Antibody Fv substitutions against a MerR-family transcriptional regulator

The target was a MerR-family transcriptional regulator from Pseudomonadota: MKLLDISVFSELSGVSPSILRYYEEIGLIHSVARKELRLQFDTQVTTQHALISLGKMAGFSLEKIKGMLAKDGTPQ

The starting Fv, numbered sequentially along each chain, was: VH: QVQLQESGPGLVAPSQSLSITCTVSGFSLTSYDVNWVRQPPGKGLEWLGMIFSDGDTDYNSALKSRLSISKDNSKSQVFLKMNSLHTDDTARYYCARDRPPYIDYWGQGTTLTVSS VL: DIVLTQSPASLSASVGETVTITCRASGNVFNFLAWYQQKQGKSPQLLVYYASSLADGVPSRFSGSGSGTQYSLKINSLQPDDFGSYYCQHVWSDPHTFGGGTKLEIK

This is the structural model for those sequences.
Amino acid sequence: MKLLDISVFSELSGVSPSILRYYEEIGLIHSVARKELRLQFDTQVTTQHALISLGKMAGFSLEKIKGMLAKDGTPQ
Amino acid sequence: QVQLQESGPGLVAPSQSLSITCTVSGFSLTSYDVNWVRQPPGKGLEWLGMIFSDGDTDYNSALKSRLSISKDNSKSQVFLKMNSLHTDDTARYYCARDRPPYIDYWGQGTTLTVSS
Amino acid sequence: DIVLTQSPASLSASVGETVTITCRASGNVFNFLAWYQQKQGKSPQLLVYYASSLADGVPSRFSGSGSGTQYSLKINSLQPDDFGSYYCQHVWSDPHTFGGGTKLEIK
């Protein structure tokens, strides 16, 4: 399994580490490990972030997007 | 009661280093993040960086080569170090608690003057 | 870097007036924008987070609005205690940046 460091994920997504940690705190994304204090994600998190971004562009609240992803990770 | 209080040297010569301590009370550094922000006299606010509850850090890239943030959870202290000071680093320096993802409590700030 | 441009840079108004301060972002910040009030000689204080949510203890005559790249802070019925400087901030991308500020003065 490839791991994605939060700093690399931040660079790839253009989103600050603060927001990515906030997304994890509210359950939109989940880290799978730590490497020397830094959060590590499964590489599929980039797909989850793309779905979150699409939901926000469509005008959905973060709570609604969370509910959609929690069911089966499929956009509604 | 949430409080943050900065303590620093006040006056430092150019090319030397700055060390500022932020002492916090009313919350745990293992549960909250802390930002550093500065304000030059009569000017606006500049974000310097932050330390997360788990000890990871994030820095303003414009300052990253000169900047280090660390903490001691057991002493409730956050530390800012900045090397190679210029007169442009003259500012009021704040530590501030993050209510993710926004700052909710600010310290009083401490003034740093960089002058020969 | 996302640049936040505040307008106006300074503003004179009387007690009881309604004023609007704008914050334009050079890129979408997705409502991850906050407003802070800084009274003369004091530390900043949070007014609004997530573009439109009032912080605890903030009077309802303050309101935030906007989305995308365009955000506003509105102050209805100005009180003497409202004079000072106002800053927007985004945290969407690195670096977190503040607007240049708006100084609100008594006319």

All structures and outcomes here reflect how a computational model saw the interface, and none was measured in a lab.

The first mutant changed heavy serine 53 to glutamate, heavy proline 100 to lysine, heavy proline 101 to leucine and light valine 91 to glutamate, and was predicted to bind better. Heavy Pro100 had only grazed target Tyr22 and Glu25, whereas the long, positive lysine lay against both and formed a salt bridge with Glu25. Heavy Leu101 retained proline's contacts with target Ile19 and Tyr22 and added Ser18. Heavy Glu53 just reached target Arg21, while light Glu91 kept the backbone hydrogen bond to target Ser16 but lost valine's contact with Ile19. The new charge pair plausibly helped, though no substitution was isolated. This mutant became the current lead.

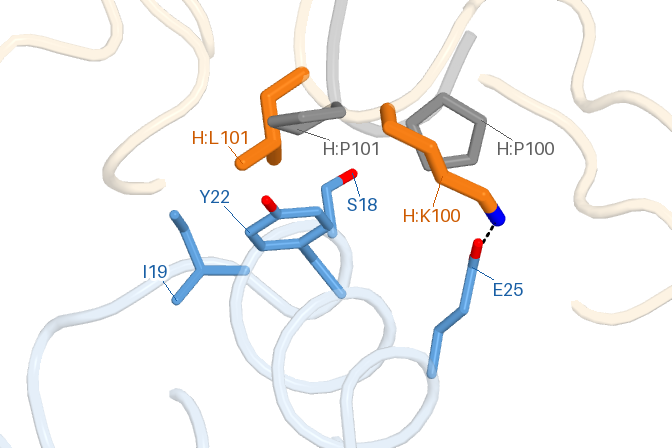
Heavy proline 100 to lysine and proline 101 to leucine, with old side chains gray, new ones orange and target Ser18, Ile19, Tyr22 and Glu25 blue. In every panel, a dashed line is a polar contact in that particular model; some don't hold up in repeat predictions, and the text doesn't count them.

Light aspartate 94 to asparagine was predicted to be neutral. The aspartate had rested against target Ser16, which the amide only brushed, and heavy Lys100 lost its packing against target Tyr22. The negative charge seemed dispensable, and the current lead stood.

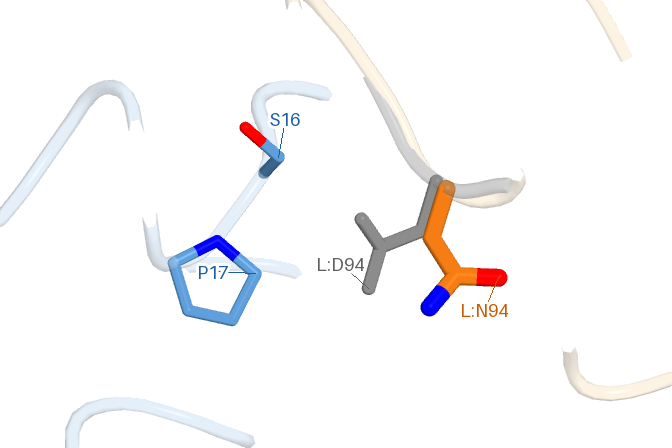
Light aspartate 94 to asparagine, beside target Ser16 and Pro17.

Changing heavy glutamate 53 to glycine left predicted binding about the same. The glutamate's contact with target Arg21 was marginal in this pose, so removing the side chain probably cost little. Glutamate was retained.

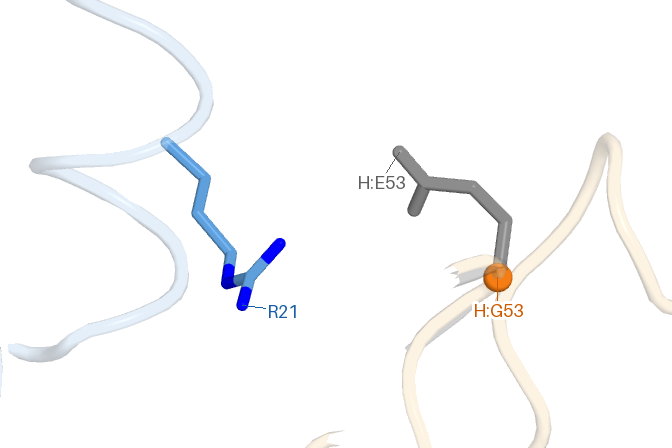
Heavy glutamate 53 to glycine, with target Arg21.

A mutant combining heavy aspartate 54 to leucine, heavy glycine 55 to isoleucine, heavy aspartate 58 to valine and light phenylalanine 32 to valine was predicted to bind far worse, and was dropped. It could not be placed reliably, leaving only the old contacts as clues. Heavy Asp54 had formed salt bridges with target Arg21 and Arg34, heavy Gly55 had skimmed target Leu37, heavy Asp58 had met target Pro17, and light Phe32 had covered target Ile19 and Tyr22. Losing charge pairing and aromatic packing together may have been too much.

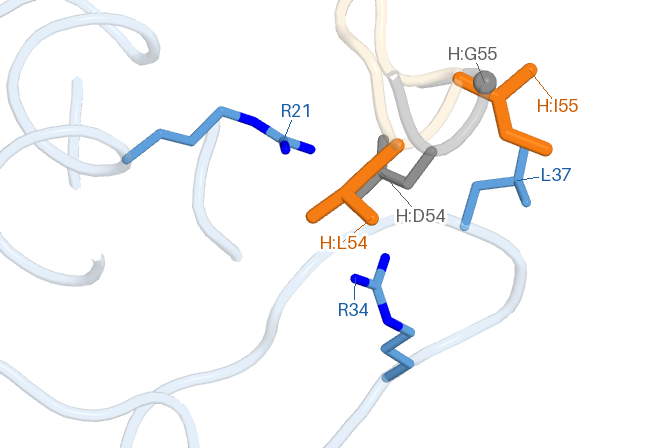
Heavy aspartate 54 to leucine and glycine 55 to isoleucine, overlaid on the earlier pose with target Arg21, Arg34 and Leu37.

With heavy glutamate 53 to aspartate, aspartate 54 to tyrosine, lysine 100 to arginine and leucine 101 to isoleucine, the modelled interface deteriorated. Heavy Asp53 gained a salt bridge to target Arg21, and heavy Tyr54 exchanged the old salt bridges for packing against target Ile6, Leu37 and Arg38. Heavy Arg100 lost the pairing with target Glu25 and brought its positive charge near Arg21, while heavy Ile101 held only target Tyr22. These losses may have outweighed the gains, and the current lead was kept.

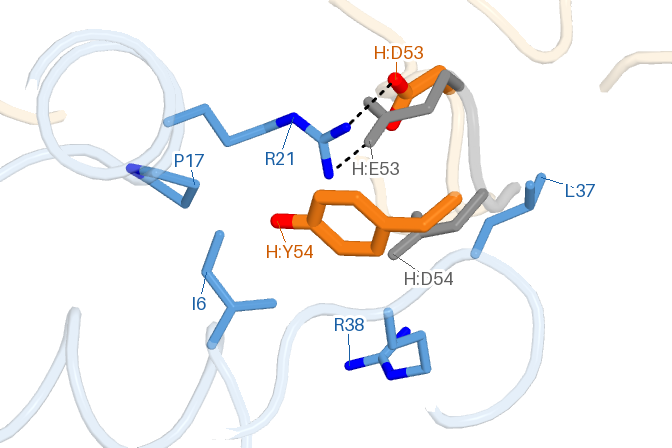
Heavy aspartate 54 to tyrosine and glutamate 53 to aspartate near target Ile6, Arg21, Leu37 and Arg38, with the old binder overlaid on the new pose.

Light tyrosine 50 to leucine had essentially no predicted effect and was not adopted. The tyrosine had made only glancing contact with target Tyr22 and the leucine found no steady partner, suggesting that the position was peripheral in this pose.

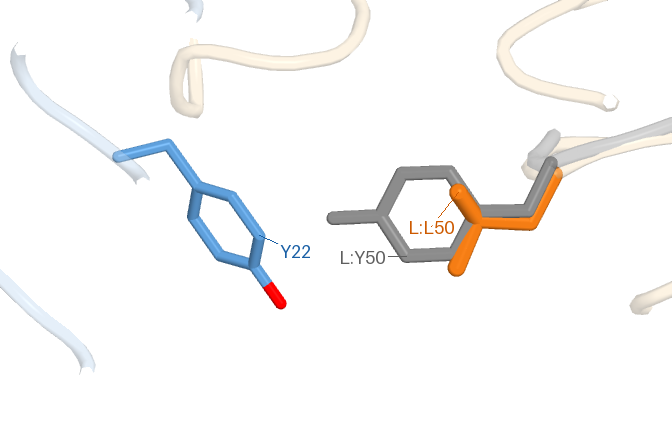
Light tyrosine 50 to leucine, with target Tyr22.

Heavy threonine 57 to lysine was predicted to be neutral, so threonine stayed. It had been just within reach of target Arg38, while the lysine made no lasting contact and presumably had no use for its charge.

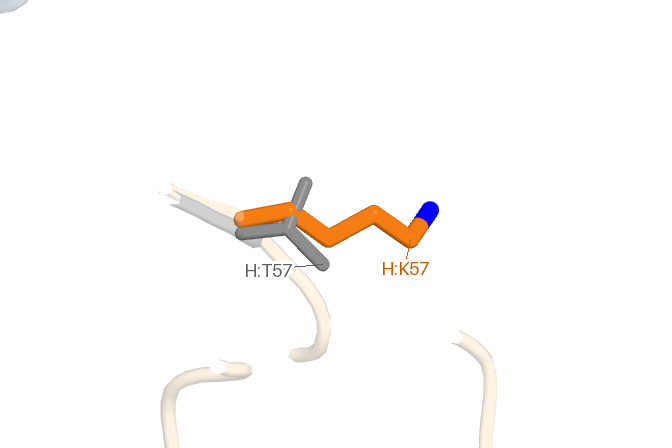
Heavy threonine 57 to lysine, with no target residue near enough to draw.

Light phenylalanine 30 to tryptophan was predicted to strengthen binding and joined the current lead. Both rings lay against target Lys56 and Met57, so the contacts alone did not explain the gain. The larger indole may have covered those long, flexible side chains more fully.

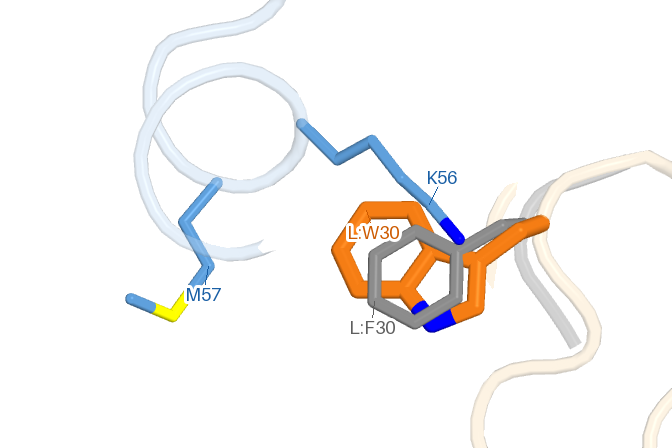
Light phenylalanine 30 to tryptophan, beside target Lys56 and Met57.

For heavy aspartate 54 to tyrosine alone, the predicted effect was positive. The salt bridges to target Arg21 and Arg34 gave way to a ring nestled against target Ile6, Arg21, Leu37 and Arg38. Target Arg21 left heavy Phe52 and Asp56 and paired with heavy Asp33 and Glu53, while heavy Thr30 reached target Leu37. The gain probably came from adding packing while other acids still compensated the arginine. By inference, the earlier mutant containing this tyrosine had suffered from its accompanying substitutions, although it also lacked light Trp30. Heavy Tyr54 was carried forward.

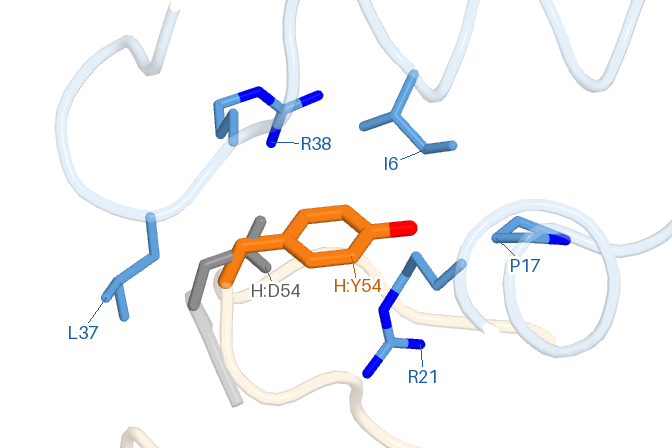
Heavy aspartate 54 to tyrosine near target Ile6, Arg21, Leu37 and Arg38, with the old binder superposed on the new pose.

Heavy phenylalanine 52 to tyrosine was predicted to bind about as well as the current lead, which remained in place. Either ring sat against target Pro17, and the added hydroxyl apparently contributed little.

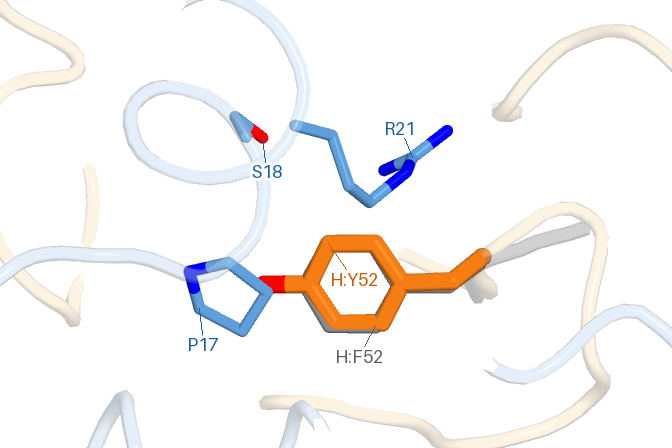
Heavy phenylalanine 52 to tyrosine, with target Pro17, Ser18 and Arg21.

Together, heavy glutamate 53 to aspartate, heavy tyrosine 54 to methionine, heavy leucine 101 to tyrosine and light phenylalanine 32 to leucine were predicted to be strongly deleterious, and were discarded. No dependable pose emerged. The mutant removed both the heavy Tyr54 ring and the light Phe32 ring, which had spanned target Ile19, Tyr22 and Tyr23. It also shortened an acid paired with target Arg21 and added bulk beside target Tyr22. Any of these could have contributed.

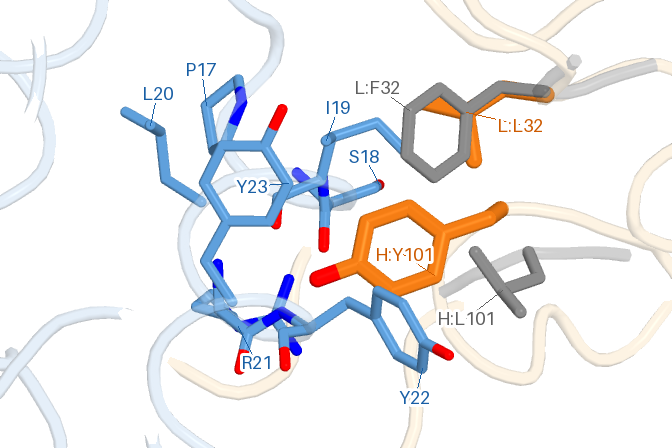
Heavy leucine 101 to tyrosine and light phenylalanine 32 to leucine, overlaid on the earlier pose with target Pro17 through Tyr23.

When heavy phenylalanine 52 to serine, heavy tyrosine 54 to arginine, heavy leucine 101 to valine and light phenylalanine 32 to histidine were combined, the modelled interface deteriorated sharply. Heavy Arg54 lost the tyrosine's contacts and lay beside the similarly charged target Arg34, and light His32 kept target Ile19 but lost Tyr22 and Tyr23. Heavy Ser52 met target Arg21 instead of Pro17, and heavy Val101 touched target Ile19 as well as Tyr22. Target Arg21 switched its salt bridges to heavy Asp56 and Asp58. Repulsion and lost aromatic packing were plausible causes, and the current lead stood.

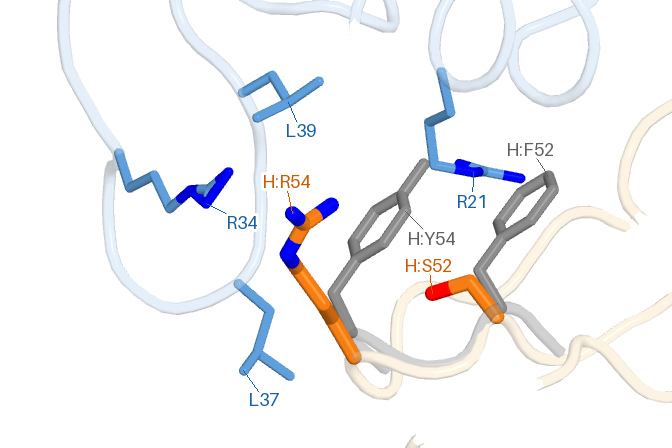
Heavy tyrosine 54 to arginine and phenylalanine 52 to serine near target Arg21, Arg34, Leu37 and Leu39, with the old binder overlaid on the new pose.

Heavy aspartate 56 to tyrosine, with light tyrosine 50 to leucine, light serine 93 to glycine and light histidine 96 to tyrosine, was predicted to weaken binding greatly. The mutant had no trustworthy placement and was set aside. Heavy Asp56 had paired with target Arg38, while light Ser93 and His96 had made faint contacts around target Ser16. Light Tyr50 by now rested on target Leu62, so its previously neutral replacement may no longer have been harmless.

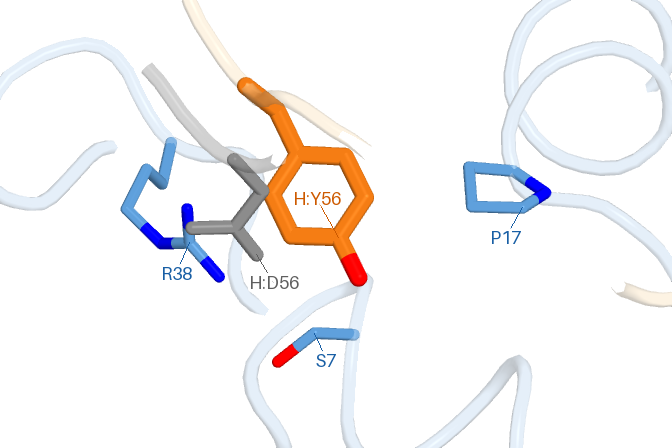
Heavy aspartate 56 to tyrosine, with target Ser7, Pro17 and Arg38.

Heavy tyrosine 54 to phenylalanine was predicted to bind worse, and tyrosine was kept. Without the hydroxyl, the ring left target Ile6, Arg21, Leu37 and Arg38 for Arg34. Heavy Asp33 and Glu53 lost their salt bridges to target Arg21, and heavy Thr30 lost target Leu37. The hydroxyl thus appeared to favor the current lead's arrangement, although no hydrogen bond was identified to explain this.

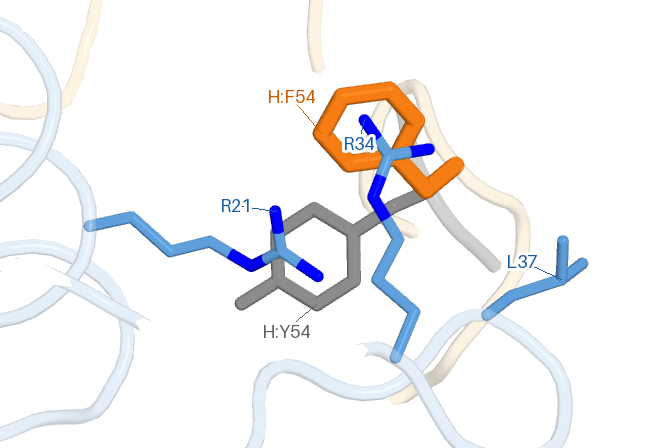
Heavy tyrosine 54 to phenylalanine near target Arg21, Arg34 and Leu37, with the old binder superposed on the new pose.

For heavy aspartate 56 to methionine, the predicted effect was negative. Methionine lay against target Ile6 and Arg38 but could not replace the salt bridge to Arg38, and heavy Tyr54 lost its contacts with those same residues. The methionine may have competed with the ring for that surface, and it was not adopted.

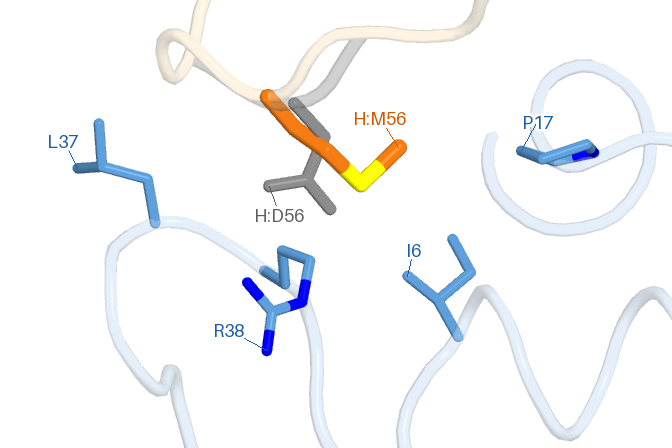
Heavy aspartate 56 to methionine near target Ile6, Pro17, Leu37 and Arg38, with the old binder overlaid on the new pose.

The best design overall carried heavy Glu53, Tyr54, Lys100 and Leu101 with light Trp30 and Glu91. It had a confidently modelled interface and was predicted to bind far better than the start. Its sequence was: VH: QVQLQESGPGLVAPSQSLSITCTVSGFSLTSYDVNWVRQPPGKGLEWLGMIFEYGDTDYNSALKSRLSISKDNSKSQVFLKMNSLHTDDTARYYCARDRKLYIDYWGQGTTLTVSS VL: DIVLTQSPASLSASVGETVTITCRASGNVWNFLAWYQQKQGKSPQLLVYYASSLADGVPSRFSGSGSGTQYSLKINSLQPDDFGSYYCQHEWSDPHTFGGGTKLEIK

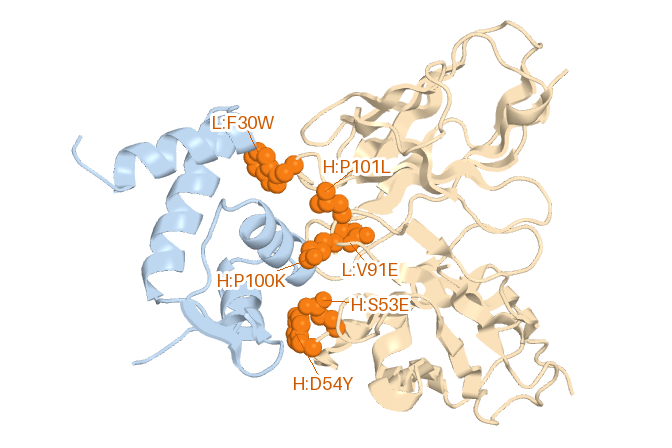
The final complex, with the target pale blue, the binder pale orange and side chains differing from the start as orange spheres.

Against this target, the predictions favored aromatic packing supported by acids facing the target's arginines. The clearest evidence, from single substitutions, supported tyrosine at heavy 54 against target Ile6, Arg21, Leu37 and Arg38, aspartate at heavy 56 against target Arg38, and tryptophan at light 30 over target Lys56 and Met57. Contacts and combined mutants suggested lysine at heavy 100 for target Glu25, leucine at heavy 101 for target Tyr22, and phenylalanine at light 32 for target Ile19, Tyr22 and Tyr23. Acids at heavy 33 and 53 paired with target Arg21, while light Glu91 and Trp92 held target Ser16 through backbone hydrogen bonds, the tryptophan also covering Val15 and Ile19.

The predictions disfavored removing the hydroxyl at heavy 54 or trading the heavy 56 acid for a hydrophobic side chain. Less certainly, they argued against placing arginine beside target Arg21 or Arg34, and against a smaller residue at light 32, which was only ever tried alongside other substitutions.